# What a DUF3833 Protein Asks of a Minibinder

The target is a DUF3833 family protein from Alphaproteobacteria, and the sequence used here may be just one domain of it. "DUF" marks a domain of unknown function. The binder is an 82-residue minibinder built from three helices. Every structure and every verdict on binding below was computed, and nothing was measured in a laboratory.

Target sequence: MTSLRNALVCSLLLLASTASPALAGQLVLEEFFRGKTVGKGVFESKIAGVYRPFTVYLKGTWNARTFTLRLREDFVYEDGERDTKTWFFQKVANGRYIGQRADVIAPSNVRTDGNGALRFSYVAELETENGPLLLKFDDTLTQIDRRTVRNTARVMKAGFTIGTVDLTFKK

Starting binder sequence: MKKKEKKKIIKKIKKVLKRLKEFFIKIMKKSYGMSEEEAEKLFKKFEDEAERLLKKIMEKGDPDELNKLRMKFFEIFLSFLR

Backbone model:
């Protein structure tokens, strides 16, 4: 009686399921971030009433002899402030890297979560007008599709979450 | 123009300071074993500095500088934590 319409509705739901974000395999940093990439994100702290949008311009260079991705990040904040950070990610296995950055206290172990995302934690020393400030970051990188990676982070001080970063990279 | 904007900014800053105070006291009691009275006295020092900075920025009357003020308060606040 209504079976053809129900079959068409079910077909549409199946198409929507197949059109969901790509079932990406393992995110491979040197494949996605090689060359130029642009990210747009925001730092937010609800307790401090801070909402700070930014754009980040990335330039990635892969050295196949050392298995190292050099990733330069040029930040432009909506309030006009600029900053530059450079990550080095040395690949040590599929889904595993050792990450280093000049303002990061110790090398960070970047590891797959088993579902294709990469997770890592680090302590960065930020320069402020009131001296150096140590903050801990817990990052997750998730490939949404071939040209899109989402980077989310918790920002912590004294064992408490003080803010979040939500950032999307596009090719 | 300026008077209405100043009142809104002061109200927003007072809300932020209230939230920071509640969070600060919680941390000092839980993580450092400080009494609420001791934590309030310590927070008062930050509050006084925040009021000084707010006064200076309000004399300039630049709304864009006020958007940066919250980040500056936050950086100072975080510097009181270990």
């Amino acid at each position: 009686m209504t079976s053809l319409r129900n079959a068409l509705v079910c077909s549409l739901l199946l198409l929507a399921s197949t059109a969901s974000p790509a079932l990406a395999g393992q995110l491979v940093l040197e494949e996605f971030f090689r060359g130029k990439t642009v990210g747009k994100g925001v730092f937010e702290s609800k307790i401090a009433g801070v909402y700070r949008p930014f754009t980040v311009y990335l330039k990635g260079t892969w050295n196949a002899r050392t298995f190292t991705l050099r990733l330069r990040e040029d930040f432009v904040y909506e309030d006009g402030e600029r900053d530059t950070k450079t990550w080095f990610f040395q690949k040590v296995a599929n889904g595993r890297y050792i990450g280093q950055r000049a303002d990061v206290i110790a090398p960070s172990n970047v590891r797959t979560d088993g579902n294709g995302a990469l997770r890592f934690s680090y302590v960065a020393e930020l320069e402020t007008e009131n001296g150096p400030l140590l903050l801990k970051f817990d990052d997750t990188l998730t490939q949404i599709d071939r040209r899109t990676v989402r980077n989310t982070a918790r920002v912590m001080k004294a064992g408490f979450t003080i803010g979040t970063v939500d950032l999307t990279f596009k090719k | 123009m300026k008077k209405k904007e100043k009142k809104k900014i002061i109200k927003k800053i007072k809300k932020v300071l209230k939230r920071l105070k509640e969070f600060f006291i919680k941390i000092m009691k839980k993580s450092y074993g400080m009494s609420e009275e001791e934590a309030e006295k310590l927070f008062k020092k930050f509050e006084d500095e925040a009021e000084r900075l707010l006064k200076k920025i309000m004399e300039k009357g630049d709304p864009d500088e006020l958007n940066k003020l919250r980040m500056k308060f936050f950086e100072i606040f975080l510097s009181f934590l270990r």

The target site is mostly strand. F43, S45, V50, L133, F160 and I162 supply much of its surface, with the short helical stretch K46, I47 and A48 beside them. Around this lie more polar loops, including E78, D79, T128 and N130, and K157 sits at another edge. In the starting model, the binder covers the site with helices 1 and 3.

Each trial edits the best design so far, called the incumbent. An edit is carried forward only if its design replaces the incumbent.

## 1. M71E and I76F

Both edits fell in the binder's helix 3: M71E swapped a greasy side chain for an acid, and I76F enlarged another. Together they were predicted to impair binding, so the starting design stayed the incumbent. M71 had packed against the target's F43 and V50, while I76 made only slight contact with N130. Neither new side chain could be placed with confidence. A negative charge probably suits the F43 and V50 surface poorly, though the pair cannot show which edit did the harm.

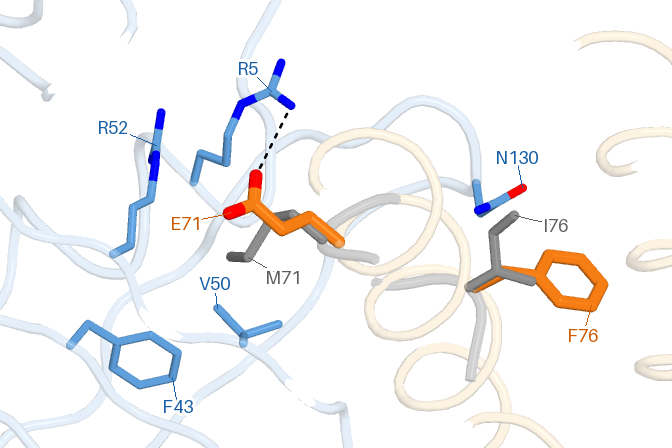
Close-up of M71E and I76F near target residues F43, V50 and N130, with the old side chains gray, the new ones orange and the target's residues blue. Only one of the repeated predictions is pictured each time, with dashes for its possible hydrogen bonds; the discussion ignores those that don't recur across predictions.

## 2. F74V

This single edit trimmed a large aromatic in the binder's helix 3 to a small branched side chain. The prediction was worse binding, and the incumbent held. F74 had reached four target residues at once: F43, S45, A48 and I162. The model gave no dependable position for V74. Valine is also hydrophobic, so the likely problem is size: it is too small to fill the space the aromatic ring had occupied.

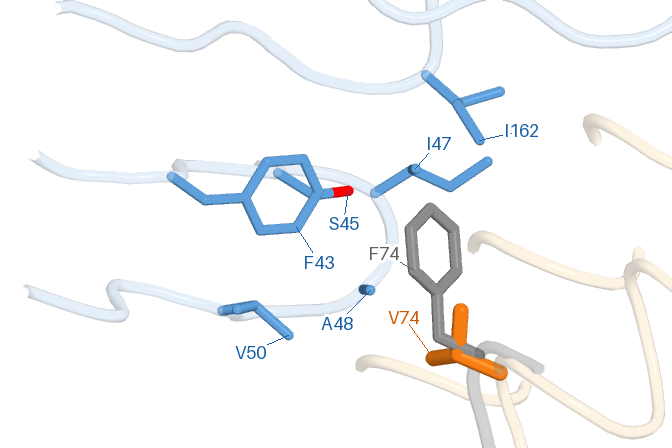
Close-up of F74V with target residues F43, S45, A48 and I162.

## 3. F23S and F74Y

Here F23S replaced a helix 1 aromatic with a small polar residue, and F74Y added a hydroxyl to the helix 3 aromatic. The double edit was predicted to impair binding and was dropped. In the incumbent, F23 packed on the target's I47, F160 and I162, and F74 on F43, S45, A48 and I162. Contacts for both replacements were too uncertain to read. Serine offers little to a greasy surface, which may explain part of the loss, but the two effects cannot be separated.

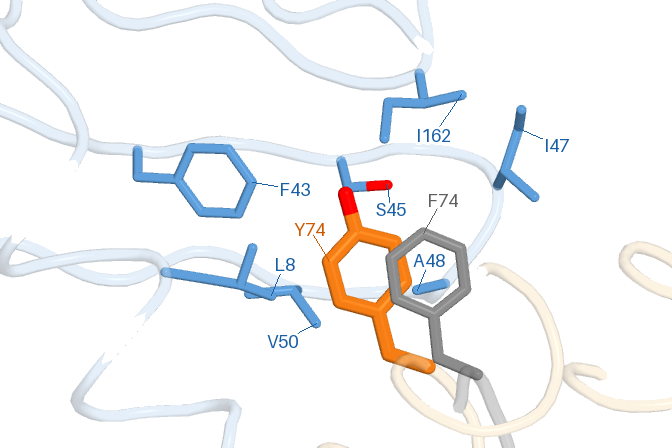
Close-up of F74Y with target residues F43, S45, A48 and I162.

## 4. L81F

Position 81 lies in the loop after the binder's helix 3, and the edit exchanged leucine for a bulkier aromatic. Predicted binding was about the same, so the incumbent was kept. L81 had packed on the target's K157, and F81 did too. The most likely reading is that either hydrophobic side chain can cover the lysine about equally well.

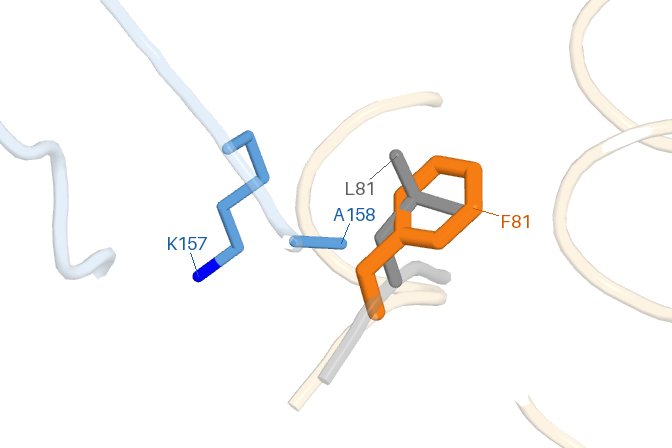
Close-up of L81F beside target residues K157 and A158.

## 5. R82F

This edit turned the binder's last residue from a charged arginine into an aromatic. It was predicted to weaken binding, and R82 stayed. In the incumbent, the backbone of R82 hydrogen-bonded to the target's K157; with F82, no trustworthy contact remained. Phenylalanine has the same backbone, so the lost bond does not by itself explain the result, and the contacts offer no clear cause.

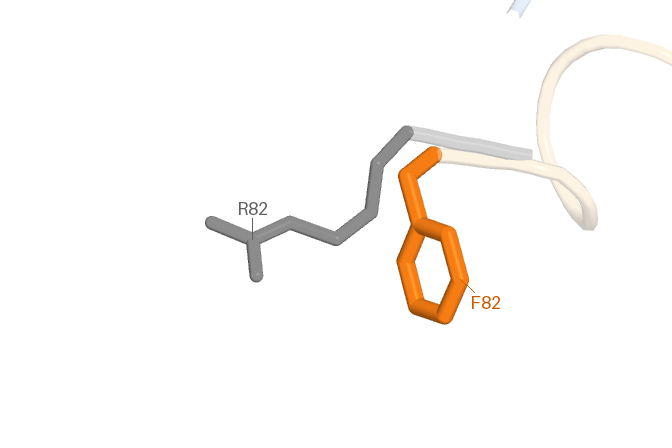
Close-up of R82F, with no target residue near enough to be drawn.

## 6. D64K and N67R

Both edits sat near the start of the binder's helix 3, replacing an acid and a neutral polar residue with positively charged ones. The pair was predicted to improve binding and became the new incumbent. Neither position had a steady contact with the target, before or after. Because the target's acidic D79 and E81 lie near this end of the helix, a more favorable overall charge is a plausible reason. How much each edit contributed is unknown.

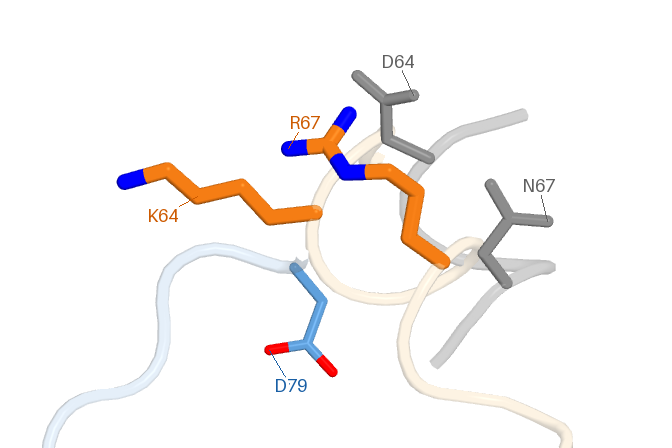
Close-up of D64K and N67R near target residue D79.

## 7. L81M

The edit returned to loop position 81, this time putting methionine in place of leucine. Binding was predicted to improve, and M81 was carried forward. Leucine and methionine both packed on the target's K157, so the contacts alone do not account for the gain. Methionine's longer, more flexible chain may settle against the lysine a little better, but that is only a guess.

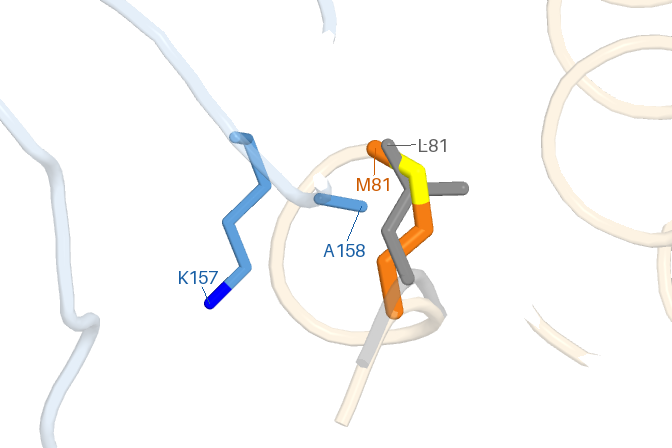
Close-up of L81M beside target residues K157 and A158.

## 8. R70Q and F74K

These two helix 3 edits replaced an arginine with a shorter, neutral glutamine and the large aromatic with a lysine. The prediction was far worse binding, and both were discarded. The R70 side chain had hydrogen-bonded to the backbone of the target's G49. F74 was now modelled against I47 and V50 as well as F43, S45, A48 and I162. Neither replacement had a reliable position. A charged lysine is a poor match for so greasy a pocket, though R70Q may share the blame.

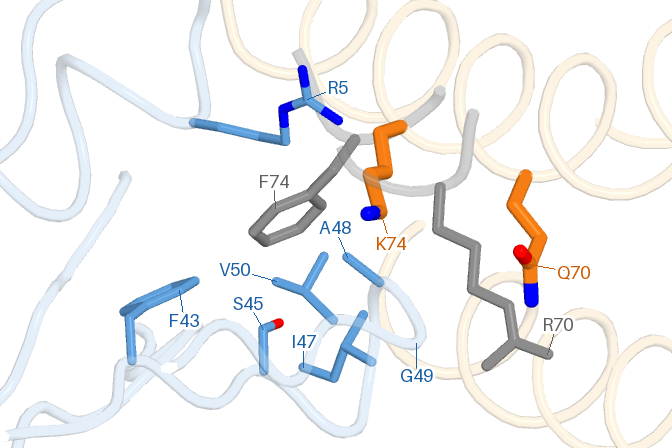
Close-up of R70Q and F74K with target residues F43, A48, G49 and V50.

## 9. K26R and F74Y

K26R kept the positive charge on the binder's helix 1 but changed its shape, while F74Y again put a hydroxyl on the helix 3 aromatic. Predicted binding dropped sharply, and the incumbent stayed. K26 had packed on the target's F160, and F74 filled its pocket as before. The model could not settle either new side chain. The tyrosine hydroxyl may sit badly among hydrophobic neighbors, but tyrosine has appeared at 74 only alongside another edit.

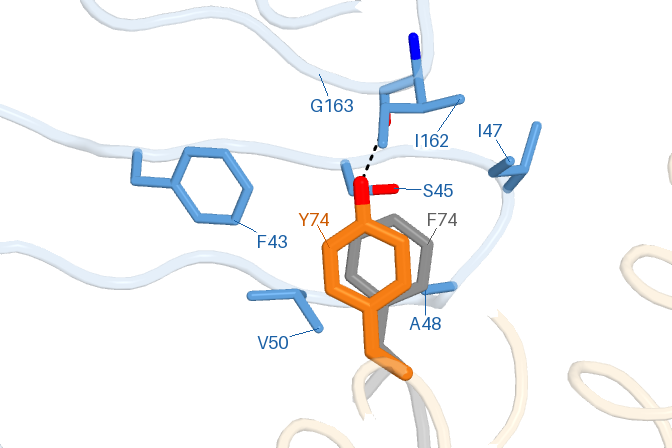
Close-up of F74Y with target residues F43, I47, A48, V50 and I162.

## 10. E75I

One edit replaced an acid in the binder's helix 3 with a branched hydrophobic residue. It was predicted to improve binding, and I75 joined the incumbent. Both side chains packed on the target's T128. Elsewhere, the salt bridge between the binder's K72 and the target's E129 disappeared, yet the prediction still rose. Isoleucine probably suits this partly buried edge better than a charged group does.

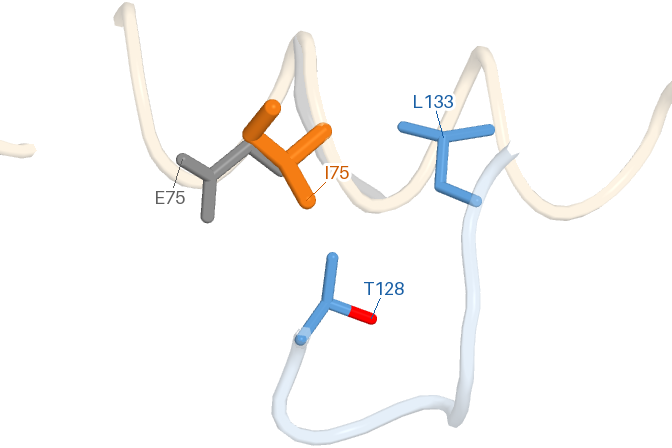
Close-up of E75I with target residues T128 and L133.

## 11. R19A and M58G

R19A cut a long, charged helix 1 side chain back to a stub, and M58G removed the side chain from a helix 2 residue that had no steady contact with the target. Together they were predicted to make binding much worse, so neither was kept. R19's side chain had hydrogen-bonded to the backbone of the target's K46 and I47. A19 kept only a faint touch on I47. Alanine cannot make those bonds, which likely accounts for some of the loss; glycine's effect on the binder's own fold is a second possibility.

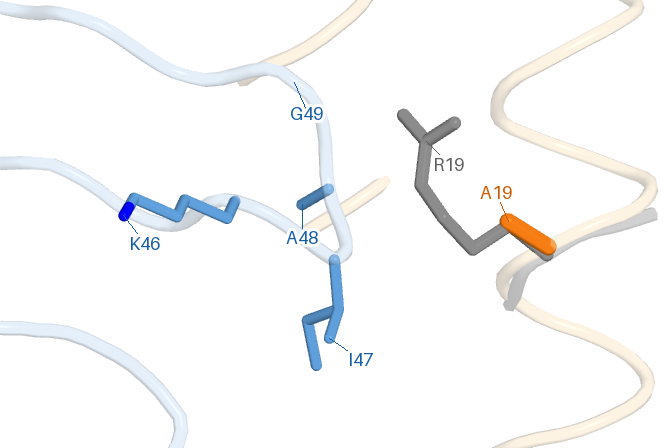
Close-up of R19A with target residues K46, I47, A48 and G49.

## 12. Y32F and I75R

Y32F removed a hydroxyl near the end of the binder's helix 1, and I75R put a long positive side chain where isoleucine now sat. A large loss of binding was predicted, and the incumbent was unchanged. Y32 had packed on the target's A158 and I75 on T128, but no firm contacts could be assigned to the new residues. Along with the earlier gain from isoleucine, this fits a preference for a hydrophobic residue at 75, although Y32F clouds the comparison.

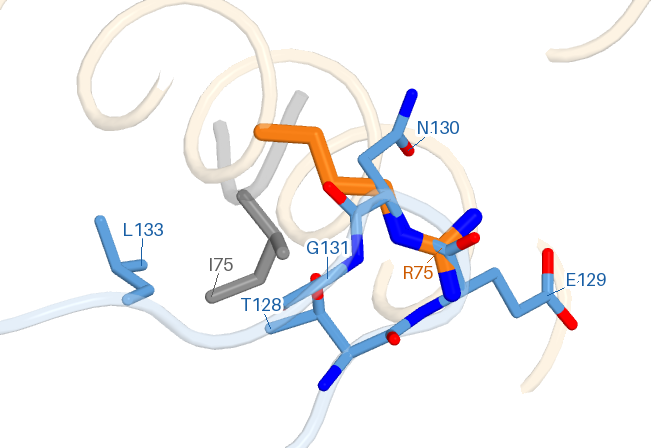
Close-up of I75R laid onto the earlier design's pose, with target residues T128, E129, N130 and L133.

## 13. V16L and F74D

V16L slightly enlarged a hydrophobic residue in the binder's helix 1, while F74D put a small acid in place of the central aromatic. Binding was predicted to be far weaker, and both edits were set aside. V16 had packed on the target's A48, and F74 on F43, S45, A48, V50 and I162. The variant's contacts were not resolved with confidence. The more drastic change is at 74, where aspartate brings charge and loses bulk, but V16L was never seen alone.

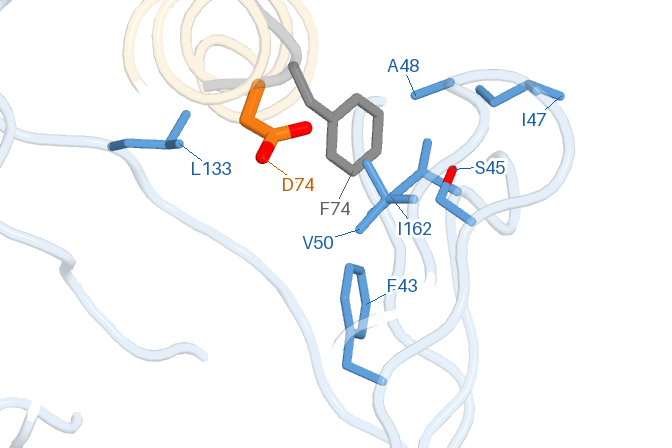
Close-up of F74D laid onto the earlier design's pose, with target residues F43, A48, V50 and I162.

## 14. K30V

This edit swapped a long, charged lysine in the binder's helix 1 for a compact hydrophobic valine. Predicted binding hardly moved, so K30 stayed in the incumbent. Both side chains packed on the target's F160. Presumably the carbon chain of lysine covers the aromatic ring about as well as valine does, leaving the charge with little influence here.

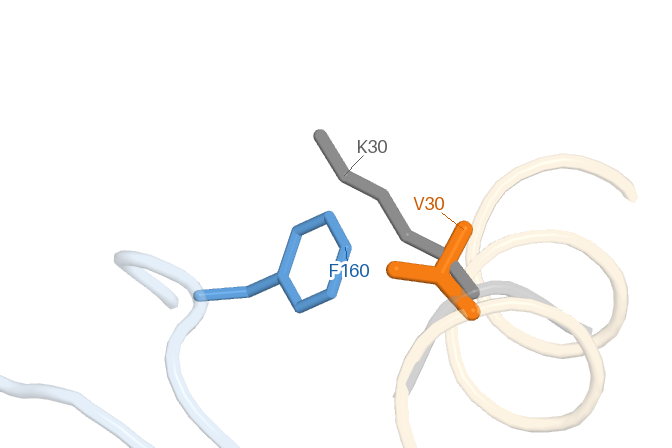
Close-up of K30V against target residue F160.

## 15. V16P and F77P

Both edits introduced proline, one in the binder's helix 1 and one in helix 3. The outcome was a steep predicted loss, and the incumbent remained. V16 had packed on the target's A48, while F77 had no steady contact with the target. Neither proline could be placed reliably. Proline disrupts helices, so the likeliest cause is damage to the binder's own scaffold, with no way to tell which helix mattered more.

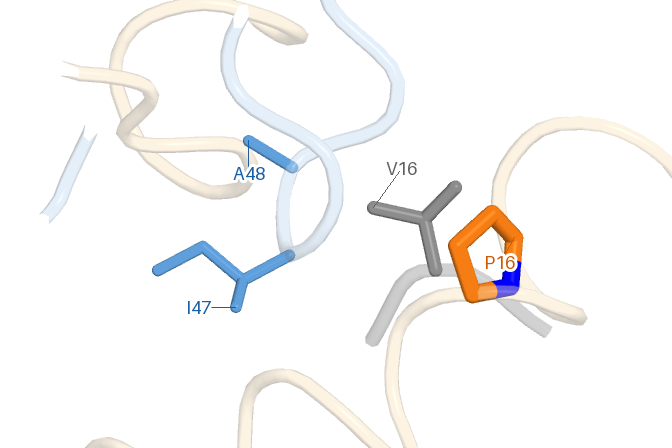
Close-up of V16P laid onto the earlier design's pose, with target residues I47 and A48.

## 16. E49D and L78R

E49D shortened an acid in the binder's helix 2 without changing its charge, and L78R exchanged a helix 3 leucine for a large, positively charged residue. Predicted binding fell heavily, and neither edit survived. E49 had hydrogen-bonded to the target's N130, and L78 had packed on L133, K157 and I162. Both sets of contacts became unreadable. Arginine's charge is a likely misfit beside two hydrophobic residues and a lysine, but the shorter acid may also have contributed.

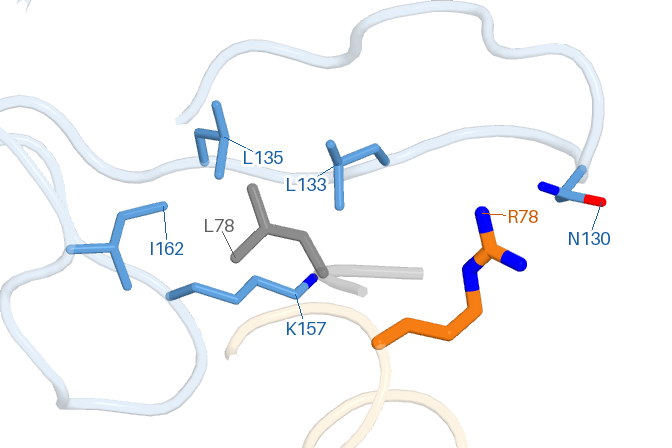
Close-up of L78R with target residues L133, K157 and I162.

## 17. K68Q and K72R

In the binder's helix 3, K68Q replaced a charged side chain with a neutral polar one, and K72R exchanged one positive residue for another. The pair was predicted to improve binding and became the incumbent. K68 had packed on the target's D79 and E81; Q68 packed on D79 and its side chain also hydrogen-bonded to that residue's backbone. Position 72 had no steady contact either way. Nearby, the binder's K64 gained a contact with G80, while M71 lost one with V50. The new hydrogen bond may explain the gain, but K72R cannot be ruled out.

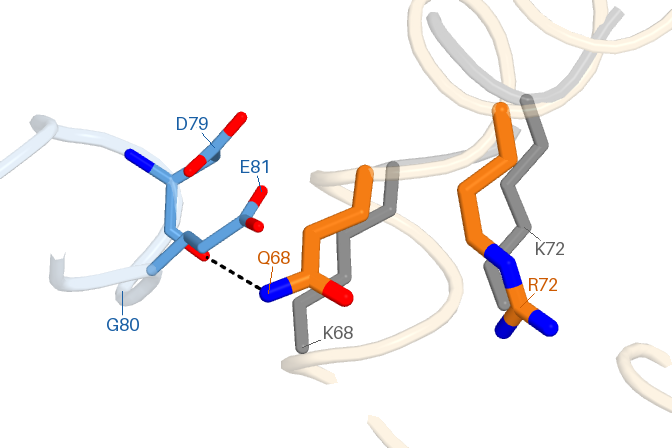
Close-up of K68Q and K72R with target residues D79, G80 and E81.

## The final design

That last incumbent is the overall best, and its predicted binding is far better than the starting design's. It carries D64K, N67R, K68Q, K72R, E75I and L81M.

Final binder sequence: MKKKEKKKIIKKIKKVLKRLKEFFIKIMKKSYGMSEEEAEKLFKKFEDEAERLLKKIMEKGDPKELRQLRMRFFIIFLSFMR

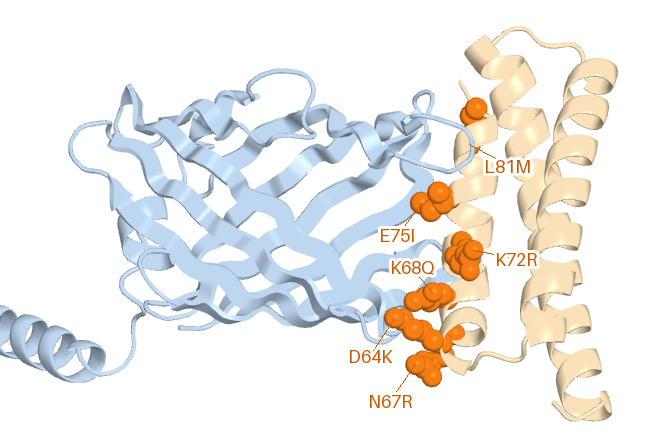
The whole final complex, with the target pale blue, the binder pale orange and the side chains that differ from the start shown as orange spheres.

## What this target wants from a binder

The predictions favor a greasy center held in place by polar contacts. On the binder's helix 3, F74 is the anchor, filling the pocket formed by the target's F43, S45, I47, A48, V50 and I162. Valine alone was predicted to be worse there; tyrosine, lysine and aspartate also failed, though always with a second edit. M71 and L78 extend this surface, and the limited evidence, all from paired edits, speaks against charge at either position. At 75, isoleucine was favored over glutamate, and arginine fared badly in a pair.

On helix 1, V16, L20, F23 and I27 supply hydrophobic cover for the target's I47, A48, F160 and I162. Position 30 is more forgiving, since lysine and valine scored alike against F160. R19 and R70 have side chains that reach the target's backbone, and keeping them looks prudent, although both were replaced only in pairs.

Near the target's D79, G80 and E81, positive or neutral polar side chains at 64, 67, 68 and 72 were favored as pairs, not proven one by one. At 81, methionine was preferred to leucine, with phenylalanine merely equal to leucine. R82 is best left alone, for reasons the contacts do not reveal.

The main things to avoid are a smaller residue at 74, charge in the greasy center and, more tentatively, proline within the helices.